Client: The target is a NUDIX domain-containing protein from Sciscionella, possibly just one domain of it: MDVLPFDYYVASLNRKRNSAAAVFYDADGRVLLVEPTHKPHLDLPGGAVEADEPPWQAVAREVYEELGLRRTFAAPVVIDYTPTNERLSEGFVWVFDGGSVTESQAKALELTDPEIGSVALHHLDEVTDRTKPDLVGRITVALEVVNTGGFALCGTIIRYVSRTGIRIPISSRRGDWCLPRGRPLRG

The starting minibinder is: GSKILRAFIKHYAEIKPLVDDFADNSPNGSSYEHVFKTPDYELTARLTRDENGDVVLDLHLKDLNQ

The predicted pose of the binder on its target:
Amino acid sequence: MDVLPFDYYVASLNRKRNSAAAVFYDADGRVLLVEPTHKPHLDLPGGAVEADEPPWQAVAREVYEELGLRRTFAAPVVIDYTPTNERLSEGFVWVFDGGSVTESQAKALELTDPEIGSVALHHLDEVTDRTKPDLVGRITVALEVVNTGGFALCGTIIRYVSRTGIRIPISSRRGDWCLPRGRPLRG
Amino acid sequence: GSKILRAFIKHYAEIKPLVDDFADNSPNGSSYEHVFKTPDYELTARLTRDENGDVVLDLHLKDLNQ
């Protein structure tokens, strides 16, 4: 194989979308969720990674924009691959440990972003009807990893949901990884 | 629905080691099943590895109050 011209090589590289989010939690295992103004589902604080912006800077920017909190972020606790679907091309969701927040701290947040209607601490199992299944899976894994230390690599945890069933791809030749794999990581 | 998702959250810590063990040790074409029984429901966790080596977890909830 001859060496490809550099411009051709660069043009042939695949691109993937990235988003970054943070889990904030309290001593009772509740998670801080935002309610977007125009959407029916709760979400983690976060958003799309912008051009020339690493995910750990994107999560800090979004957390400040949405919650008014200034935080620095380091290693993620979850990196979740999301395959192409009818709405979006393939990508990664980076989930970072935002740390502990108390009820009083959550209530004191000043929401200046018009896209965010409210923020509150929730027990995840109490809001499953307001939270998309893939986010339920992502948060469940993230909260476990926060407790055990390390990080997890996932592929969209919950893809098909019916009233009585969930299918979770674990591994395939395409690399779908819905639950983290391997031995416990050191914290 | 939301009941299956609540069951997933509740049993995740017990499901994960079953998944890890099966994914690490199972031969192609094999399966494993475990049932979590509660007063209100039974949650069946079924793990399969097909002939290509692809591993899938299927969760099925049987509501005992119906």

Consultant: All structures and outcomes here are computed predictions, untested by experiment.

Client: How does Phe8Tyr/Leu57Phe fare? Binder helix residue Phe8 touches target Thr140, Ile158 and Ile168. Leu57, in the binder's third strand, pairs backbones with target Ile168 and touches Ile170.

Consultant: It is a poorer predicted binder than the starting design, with no reliable placement on the target. Added bulk may crowd the shared patch around target Ile168, but either mutation could be responsible.

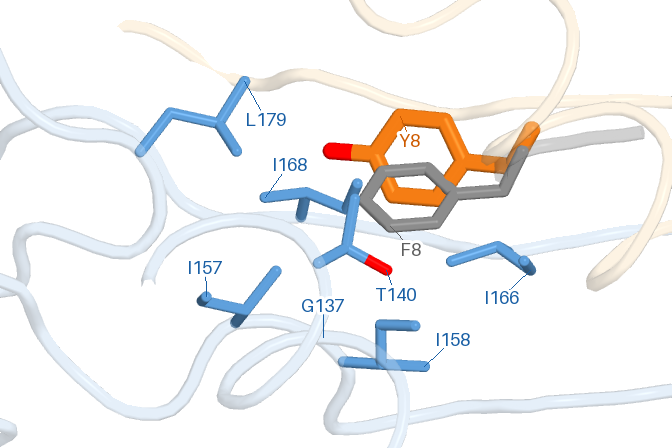
Phe8Tyr overlaid on the earlier pose near target Thr140, Ile158 and Ile168, with the old side chain gray, the new orange and target residues blue. Only one of the repeated predictions is pictured each time, with dashes for its possible hydrogen bonds; the text follows the consensus of the predictions, so the two can differ.

Client: And Val19Asp/Asp20Leu, in the helix? Val19 rests on target Ile170, while Asp20 only grazes target Pro180, Arg181 and Gly182.

Consultant: Predicted binding is far weaker, and no dependable complex emerges. Placing a charge against the nonpolar isoleucine is a plausible cost, though neither mutation is isolated.

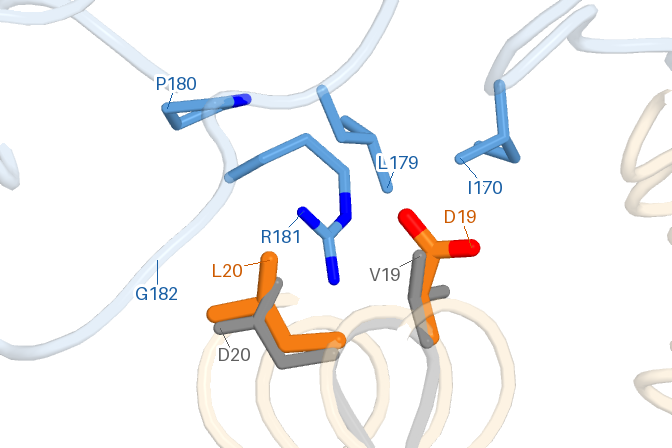
Val19Asp/Asp20Leu overlaid on the earlier pose near target Ile170, Pro180 and Arg181.

Client: What about Ile9Lys/Leu61Ser? Helix residue Ile9 contacts target Leu124, Asp125 and Val136, and strand residue Leu61 pairs backbones with target Thr164.

Consultant: The pair is expected to hurt badly, leaving the binder's position uncertain. Lysine may suit that largely hydrophobic patch poorly, and serine could loosen the strand's packing.

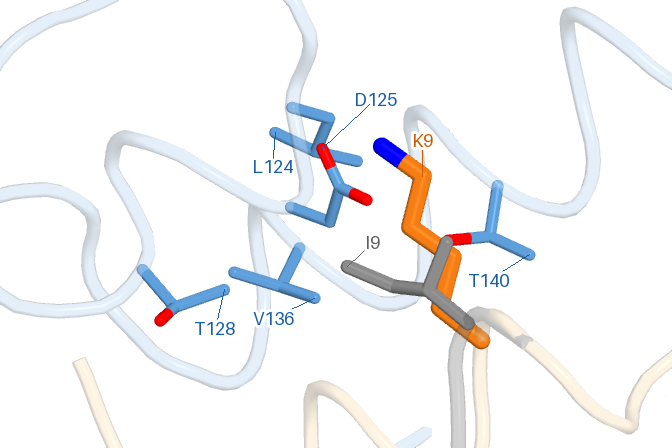
Ile9Lys overlaid on the earlier pose near target Leu124, Asp125 and Val136.

Client: And Leu5Glu alone? This helix leucine nestles against target Thr128, Pro133 and Val136.

Consultant: It is computed to be highly unfavorable, without a convincing docked arrangement. Glutamate would probably shed water there with no positive partner to compensate.

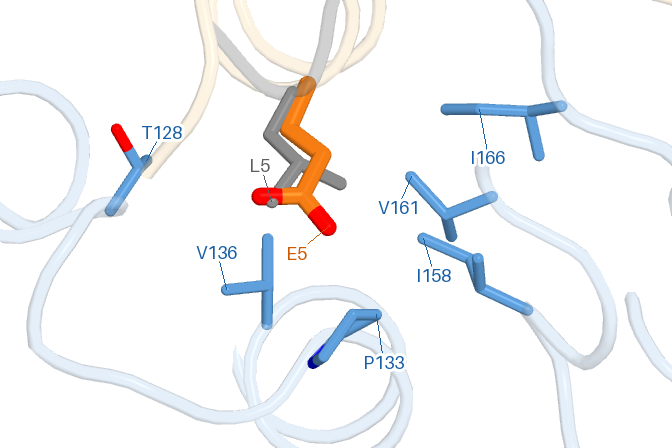
Leu5Glu overlaid on the earlier pose near target Thr128, Pro133 and Val136.

Client: What does Ala23Val/Val55Ile do? Helix residue Ala23 touches target Arg181. Strand residue Val55 lies against target Ile170 and forms backbone hydrogen bonds with it and Ser171.

Consultant: Predicted binding is stronger, so this becomes the running best. Both positions keep their contacts, Ile55 also leans on target Ser171, and binder Leu5 gains target Ile158. Slightly larger branched side chains may fill space better, though the credit cannot be divided.

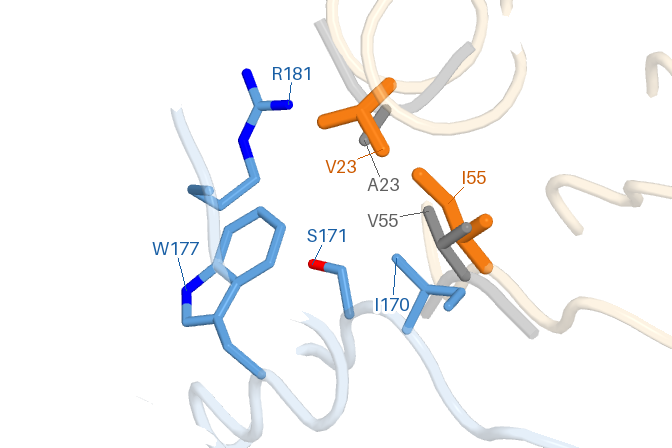
Ala23Val/Val55Ile beside target Ile170, Ser171 and Arg181.

Client: How about Leu59Tyr? This strand leucine meets target Ile166 through both packing and backbone hydrogen bonding.

Consultant: It is predicted to be strongly deleterious, and the binding geometry becomes unclear. A large ring with a polar hydroxyl probably fits badly where the strands meet.

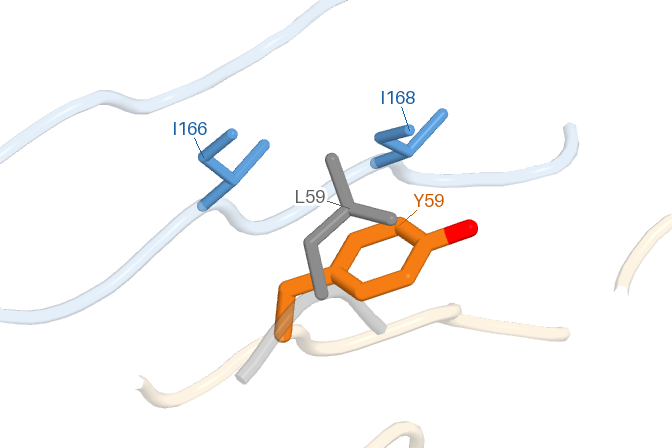
Leu59Tyr beside target Ile166 and Ile168.

Client: And Leu5Phe/Leu61Ile? Leu5 now touches target Thr128, Pro133 and Ile158, while Leu61 still pairs with target Thr164.

Consultant: This variant is a much poorer predicted binder, lacking a trustworthy placement. Phenylalanine may overfill leucine's niche, or isoleucine's branching may disturb packing at the strand's end.

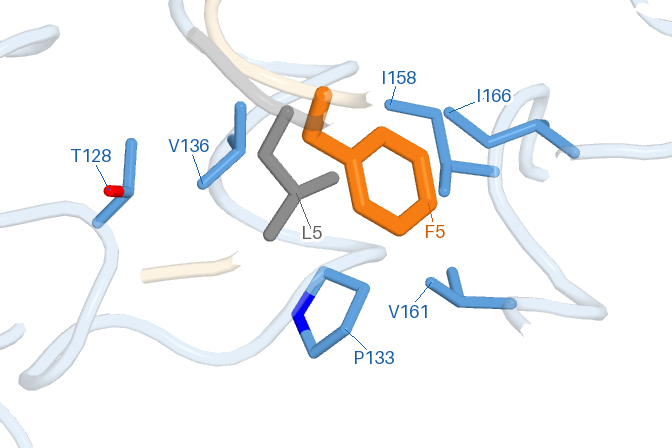
Leu5Phe overlaid on the earlier pose near target Thr128, Pro133 and Ile158.

Client: What of Val23Leu/His60Ser? Val23 contacts target Arg181, and strand residue His60 now just brushes target Thr164 and Gly165.

Consultant: Predicted binding is much weaker, with no settled complex. These modest contacts don't explain so large a loss.

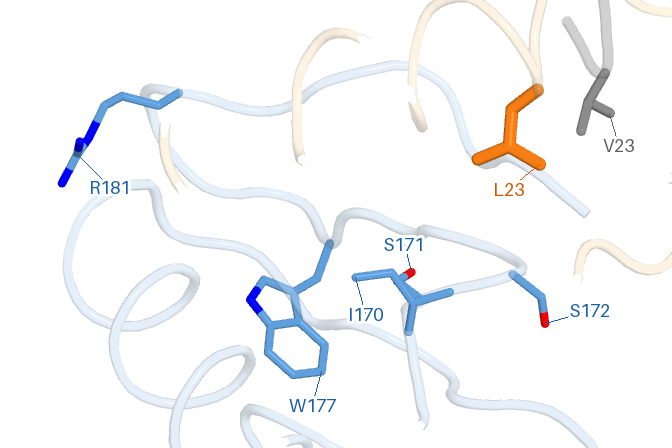
Val23Leu beside target Ile170, Trp177 and Arg181.

Client: And Ile4Val/Lys16Pro, both in the helix? Ile4 lies against target Gly165 and Ile166. Lys16 touches target Pro180 and hydrogen-bonds to its backbone.

Consultant: The pair is predicted to be beneficial and joins the running best. Val4 keeps those contacts and adds target Thr164, while Pro16 loses the hydrogen bond and only skims target Arg181. Binder Phe8 gains target Ile166, and binder Arg6 loses target Thr128. Proline usually disrupts helices, but together these mutations may let this one seat better.

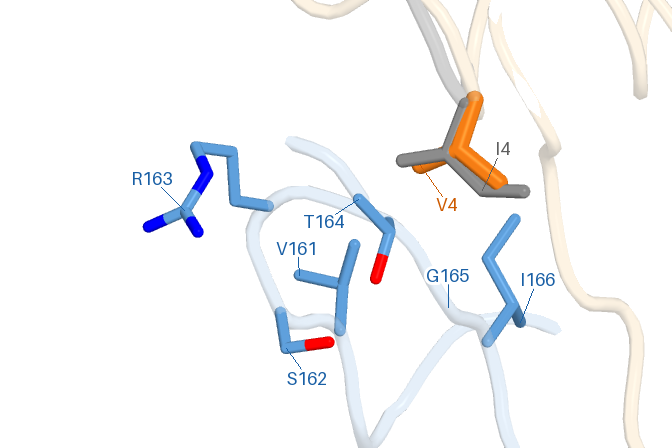
Ile4Val beside target Thr164, Gly165 and Ile166.

Client: How does Tyr12Phe/Asp20Glu fare? Helix residue Tyr12 covers target Thr140, Val141 and Glu144, while Asp20 hardly reaches target Arg174 and Arg181.

Consultant: It is computed to be unfavorable. Phe12 retains the contacts and even adds target Trp177, while Glu20 stays peripheral. Tyrosine's hydroxyl may suit the polar surroundings of target Glu144, but the contacts don't account for the loss.

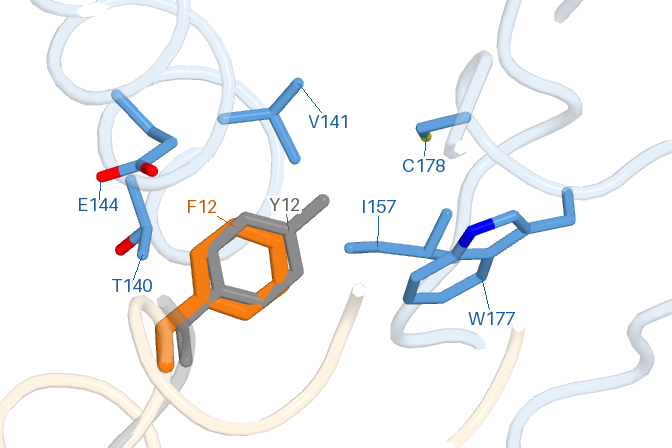
Tyr12Phe beside target Thr140, Val141, Glu144 and Trp177.

Client: What about Arg6Ile/Arg49Leu? Helix residue Arg6 touches target Asp125. Arg49, in the binder's second strand, has no consistent target partner.

Consultant: This is expected to hurt greatly, and no reliable arrangement appears. Isoleucine may be a poor neighbor for aspartate, or losing Arg49 may affect the binder's own fold.

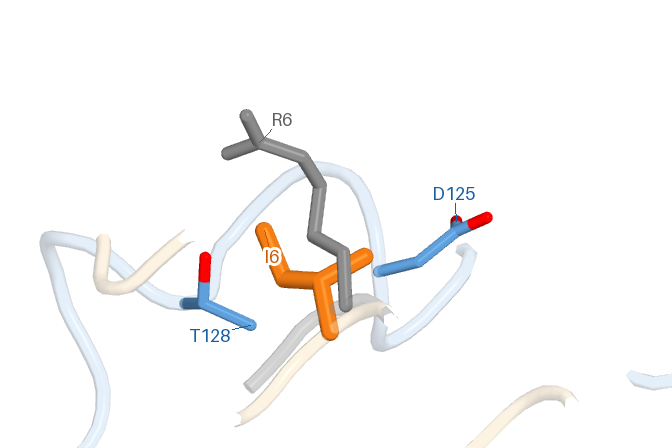
Arg6Ile overlaid on the earlier pose near target Asp125 and Thr128.

Client: And Leu59Phe, at the leucine paired with target Ile166?

Consultant: Predicted binding is far weaker, although Phe59 keeps the backbone bond and touches both target Ile166 and Ile168. Since tyrosine also fares badly, ring size or shape is a likelier problem than a hydroxyl.

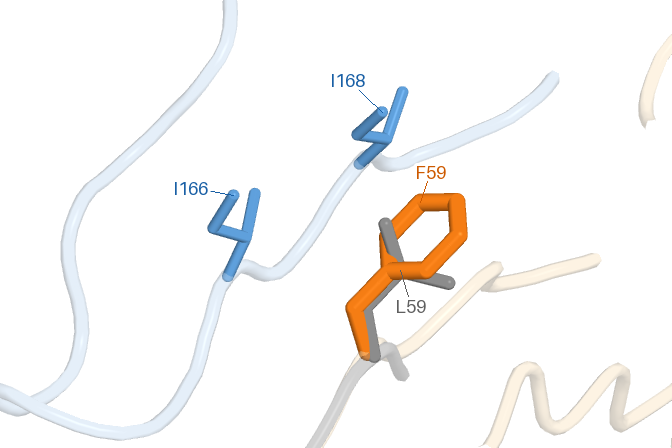
Leu59Phe beside target Ile166 and Ile168.

Client: What does Arg6His do, where arginine rests against target Asp125?

Consultant: It gives a better predicted binder, the new running best. His6 keeps that contact and hydrogen-bonds to the aspartate's backbone. Binder Ser2, Leu5 and Lys10 gain contacts with target Thr128, Val136 and Asp125, respectively. A shorter side chain that can still hydrogen-bond may let the helix settle closer.

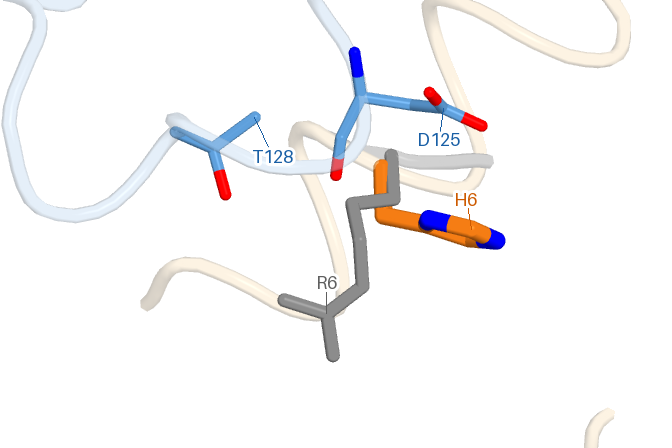
Arg6His beside target Asp125 and Thr128.

Client: And Lys10Arg/Val23Tyr? Helix residue Lys10 forms a salt bridge with target Asp125, while Val23 now only grazes target Ile170.

Consultant: The pair is computed to be very unfavorable, with no well-defined complex. Arginine might disturb the salt bridge, and tyrosine might be too bulky, but this variant cannot separate them.

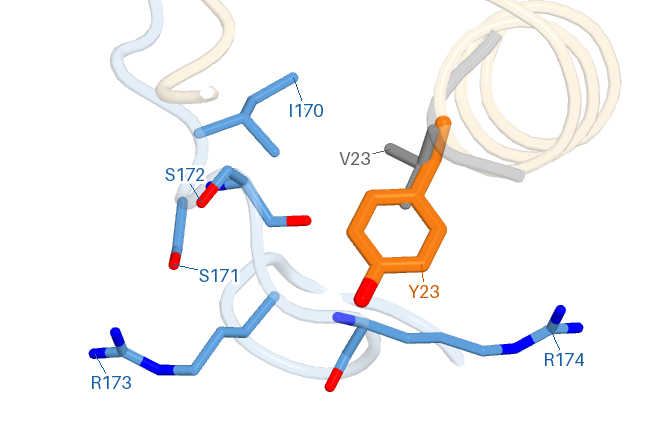
Val23Tyr overlaid on the earlier pose near target Ile170, Ser171 and Ser172.

Client: How about Ser2Ile/Leu59Ile? At the helix's start, Ser2 touches target Thr128 and Asp129, with a backbone hydrogen bond to the threonine. Leu59 still pairs with target Ile166.

Consultant: It is a far poorer predicted binder whose position is unresolved. Position 2 may need a small residue, or position 59 leucine's particular shape.

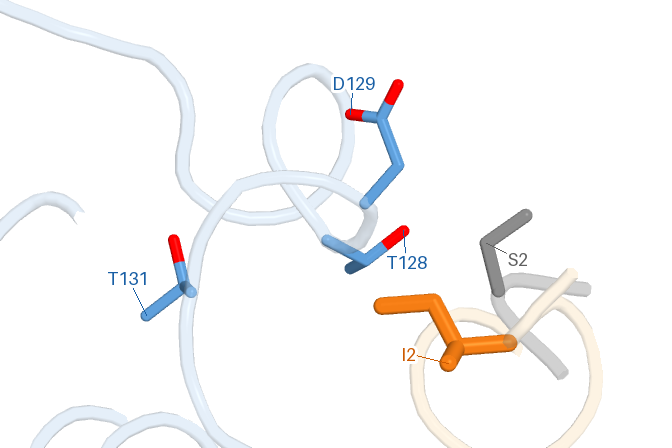
Ser2Ile overlaid on the earlier pose near target Thr128 and Asp129.

Client: And Lys10Arg alone, at the salt bridge to target Asp125?

Consultant: It is predicted to be strongly deleterious. Arg10 holds no lasting target contact. Binder Ser2 and Leu61 lose their packing against target Thr128 and Thr164, although binder Ile15 gains target Trp177. The charge is unchanged, so lysine's reach and shape probably matter. This mutation could suffice to explain the Lys10Arg/Val23Tyr result.

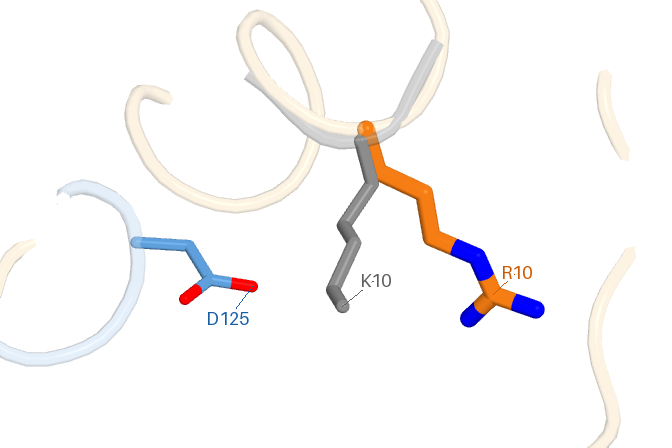
Lys10Arg beside target Asp125.

Client: What of Gly1Leu/Ser2Thr? Terminal Gly1 lightly brushes target Arg163, and Ser2 sits against target Thr128 and Asp129.

Consultant: Predicted binding is much weaker, without a credible docking. Branching at position 2 may crowd the target loop, as suspected for isoleucine, but both variants carry another mutation.

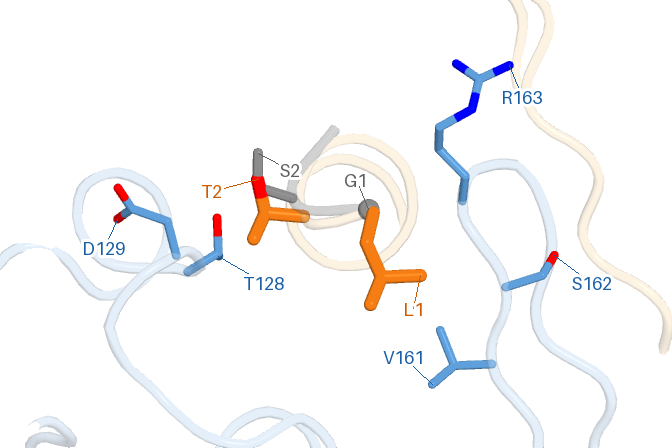
Gly1Leu/Ser2Thr overlaid on the earlier pose near target Thr128, Asp129 and Arg163.

Client: And Pro16Ile/Leu57Lys? Pro16 now rests on target Trp177, while Leu57 lies against target Ile168 and pairs with its backbone.

Consultant: This is expected to hurt severely, leaving no dependable placement. Lysine probably brings a charge into hydrophobic packing, and replacing proline may also reshape the helix.

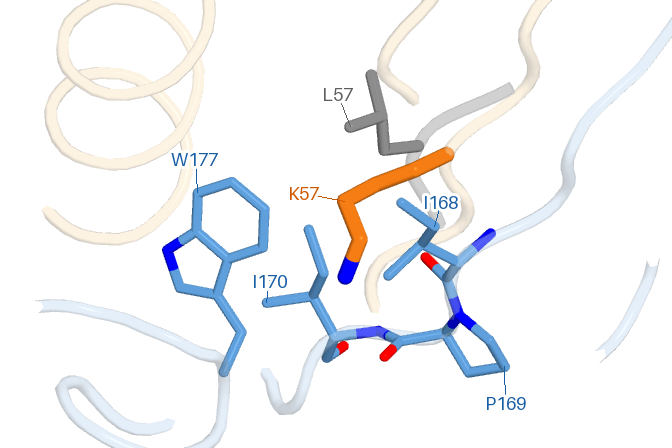
Leu57Lys overlaid on the earlier pose near target Ile168, Ile170 and Trp177.

Client: Which design is best overall?

Consultant: The one carrying Ile4Val/Arg6His/Lys16Pro/Ala23Val/Val55Ile, a far better predicted binder than the start, with a confidently modelled interface: GSKVLHAFIKHYAEIPPLVDDFVDNSPNGSSYEHVFKTPDYELTARLTRDENGDIVLDLHLKDLNQ

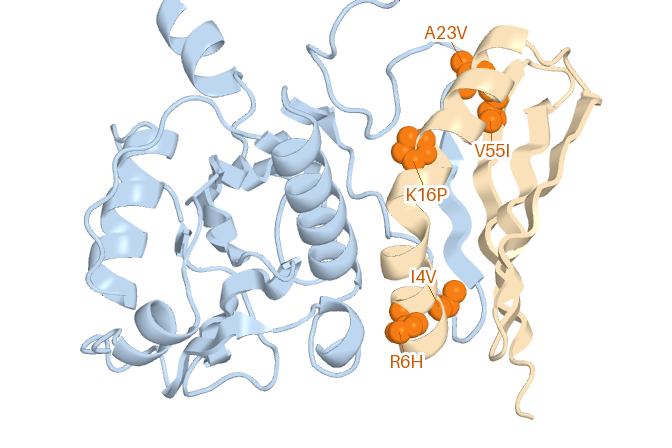
The final complex, with the target pale blue, the binder pale orange and side chains that differ from the start as orange spheres.

Client: What does this target want from a binder?

Consultant: The predictions favor a strand and a helix working together. Binder Ile55, Leu57, Leu59 and Leu61 pair backbones with target Ile170, Ile168, Ile166 and Thr164, respectively, and add aliphatic packing, while binder Asp58 forms a salt bridge with target Arg167.

On the helix, they favor hydrophobic Val4, Leu5, Phe8 and Ile9 against the surface around target Val136, Ile158 and Ile166, Tyr12 beside target Glu144, and Pro16 and Val19 on target Trp177. The polar edge suits a small serine at binder position 2, with a hydrogen-bonding histidine at 6 and a lysine at 10 facing target Asp125.

Single mutations argue most clearly against glutamate at binder position 5, aromatic rings at 59 and arginine at 10. Paired mutations suggest, less firmly, avoiding charges at 9, 19 and 57, branching at 2 and side chains larger than valine at 23.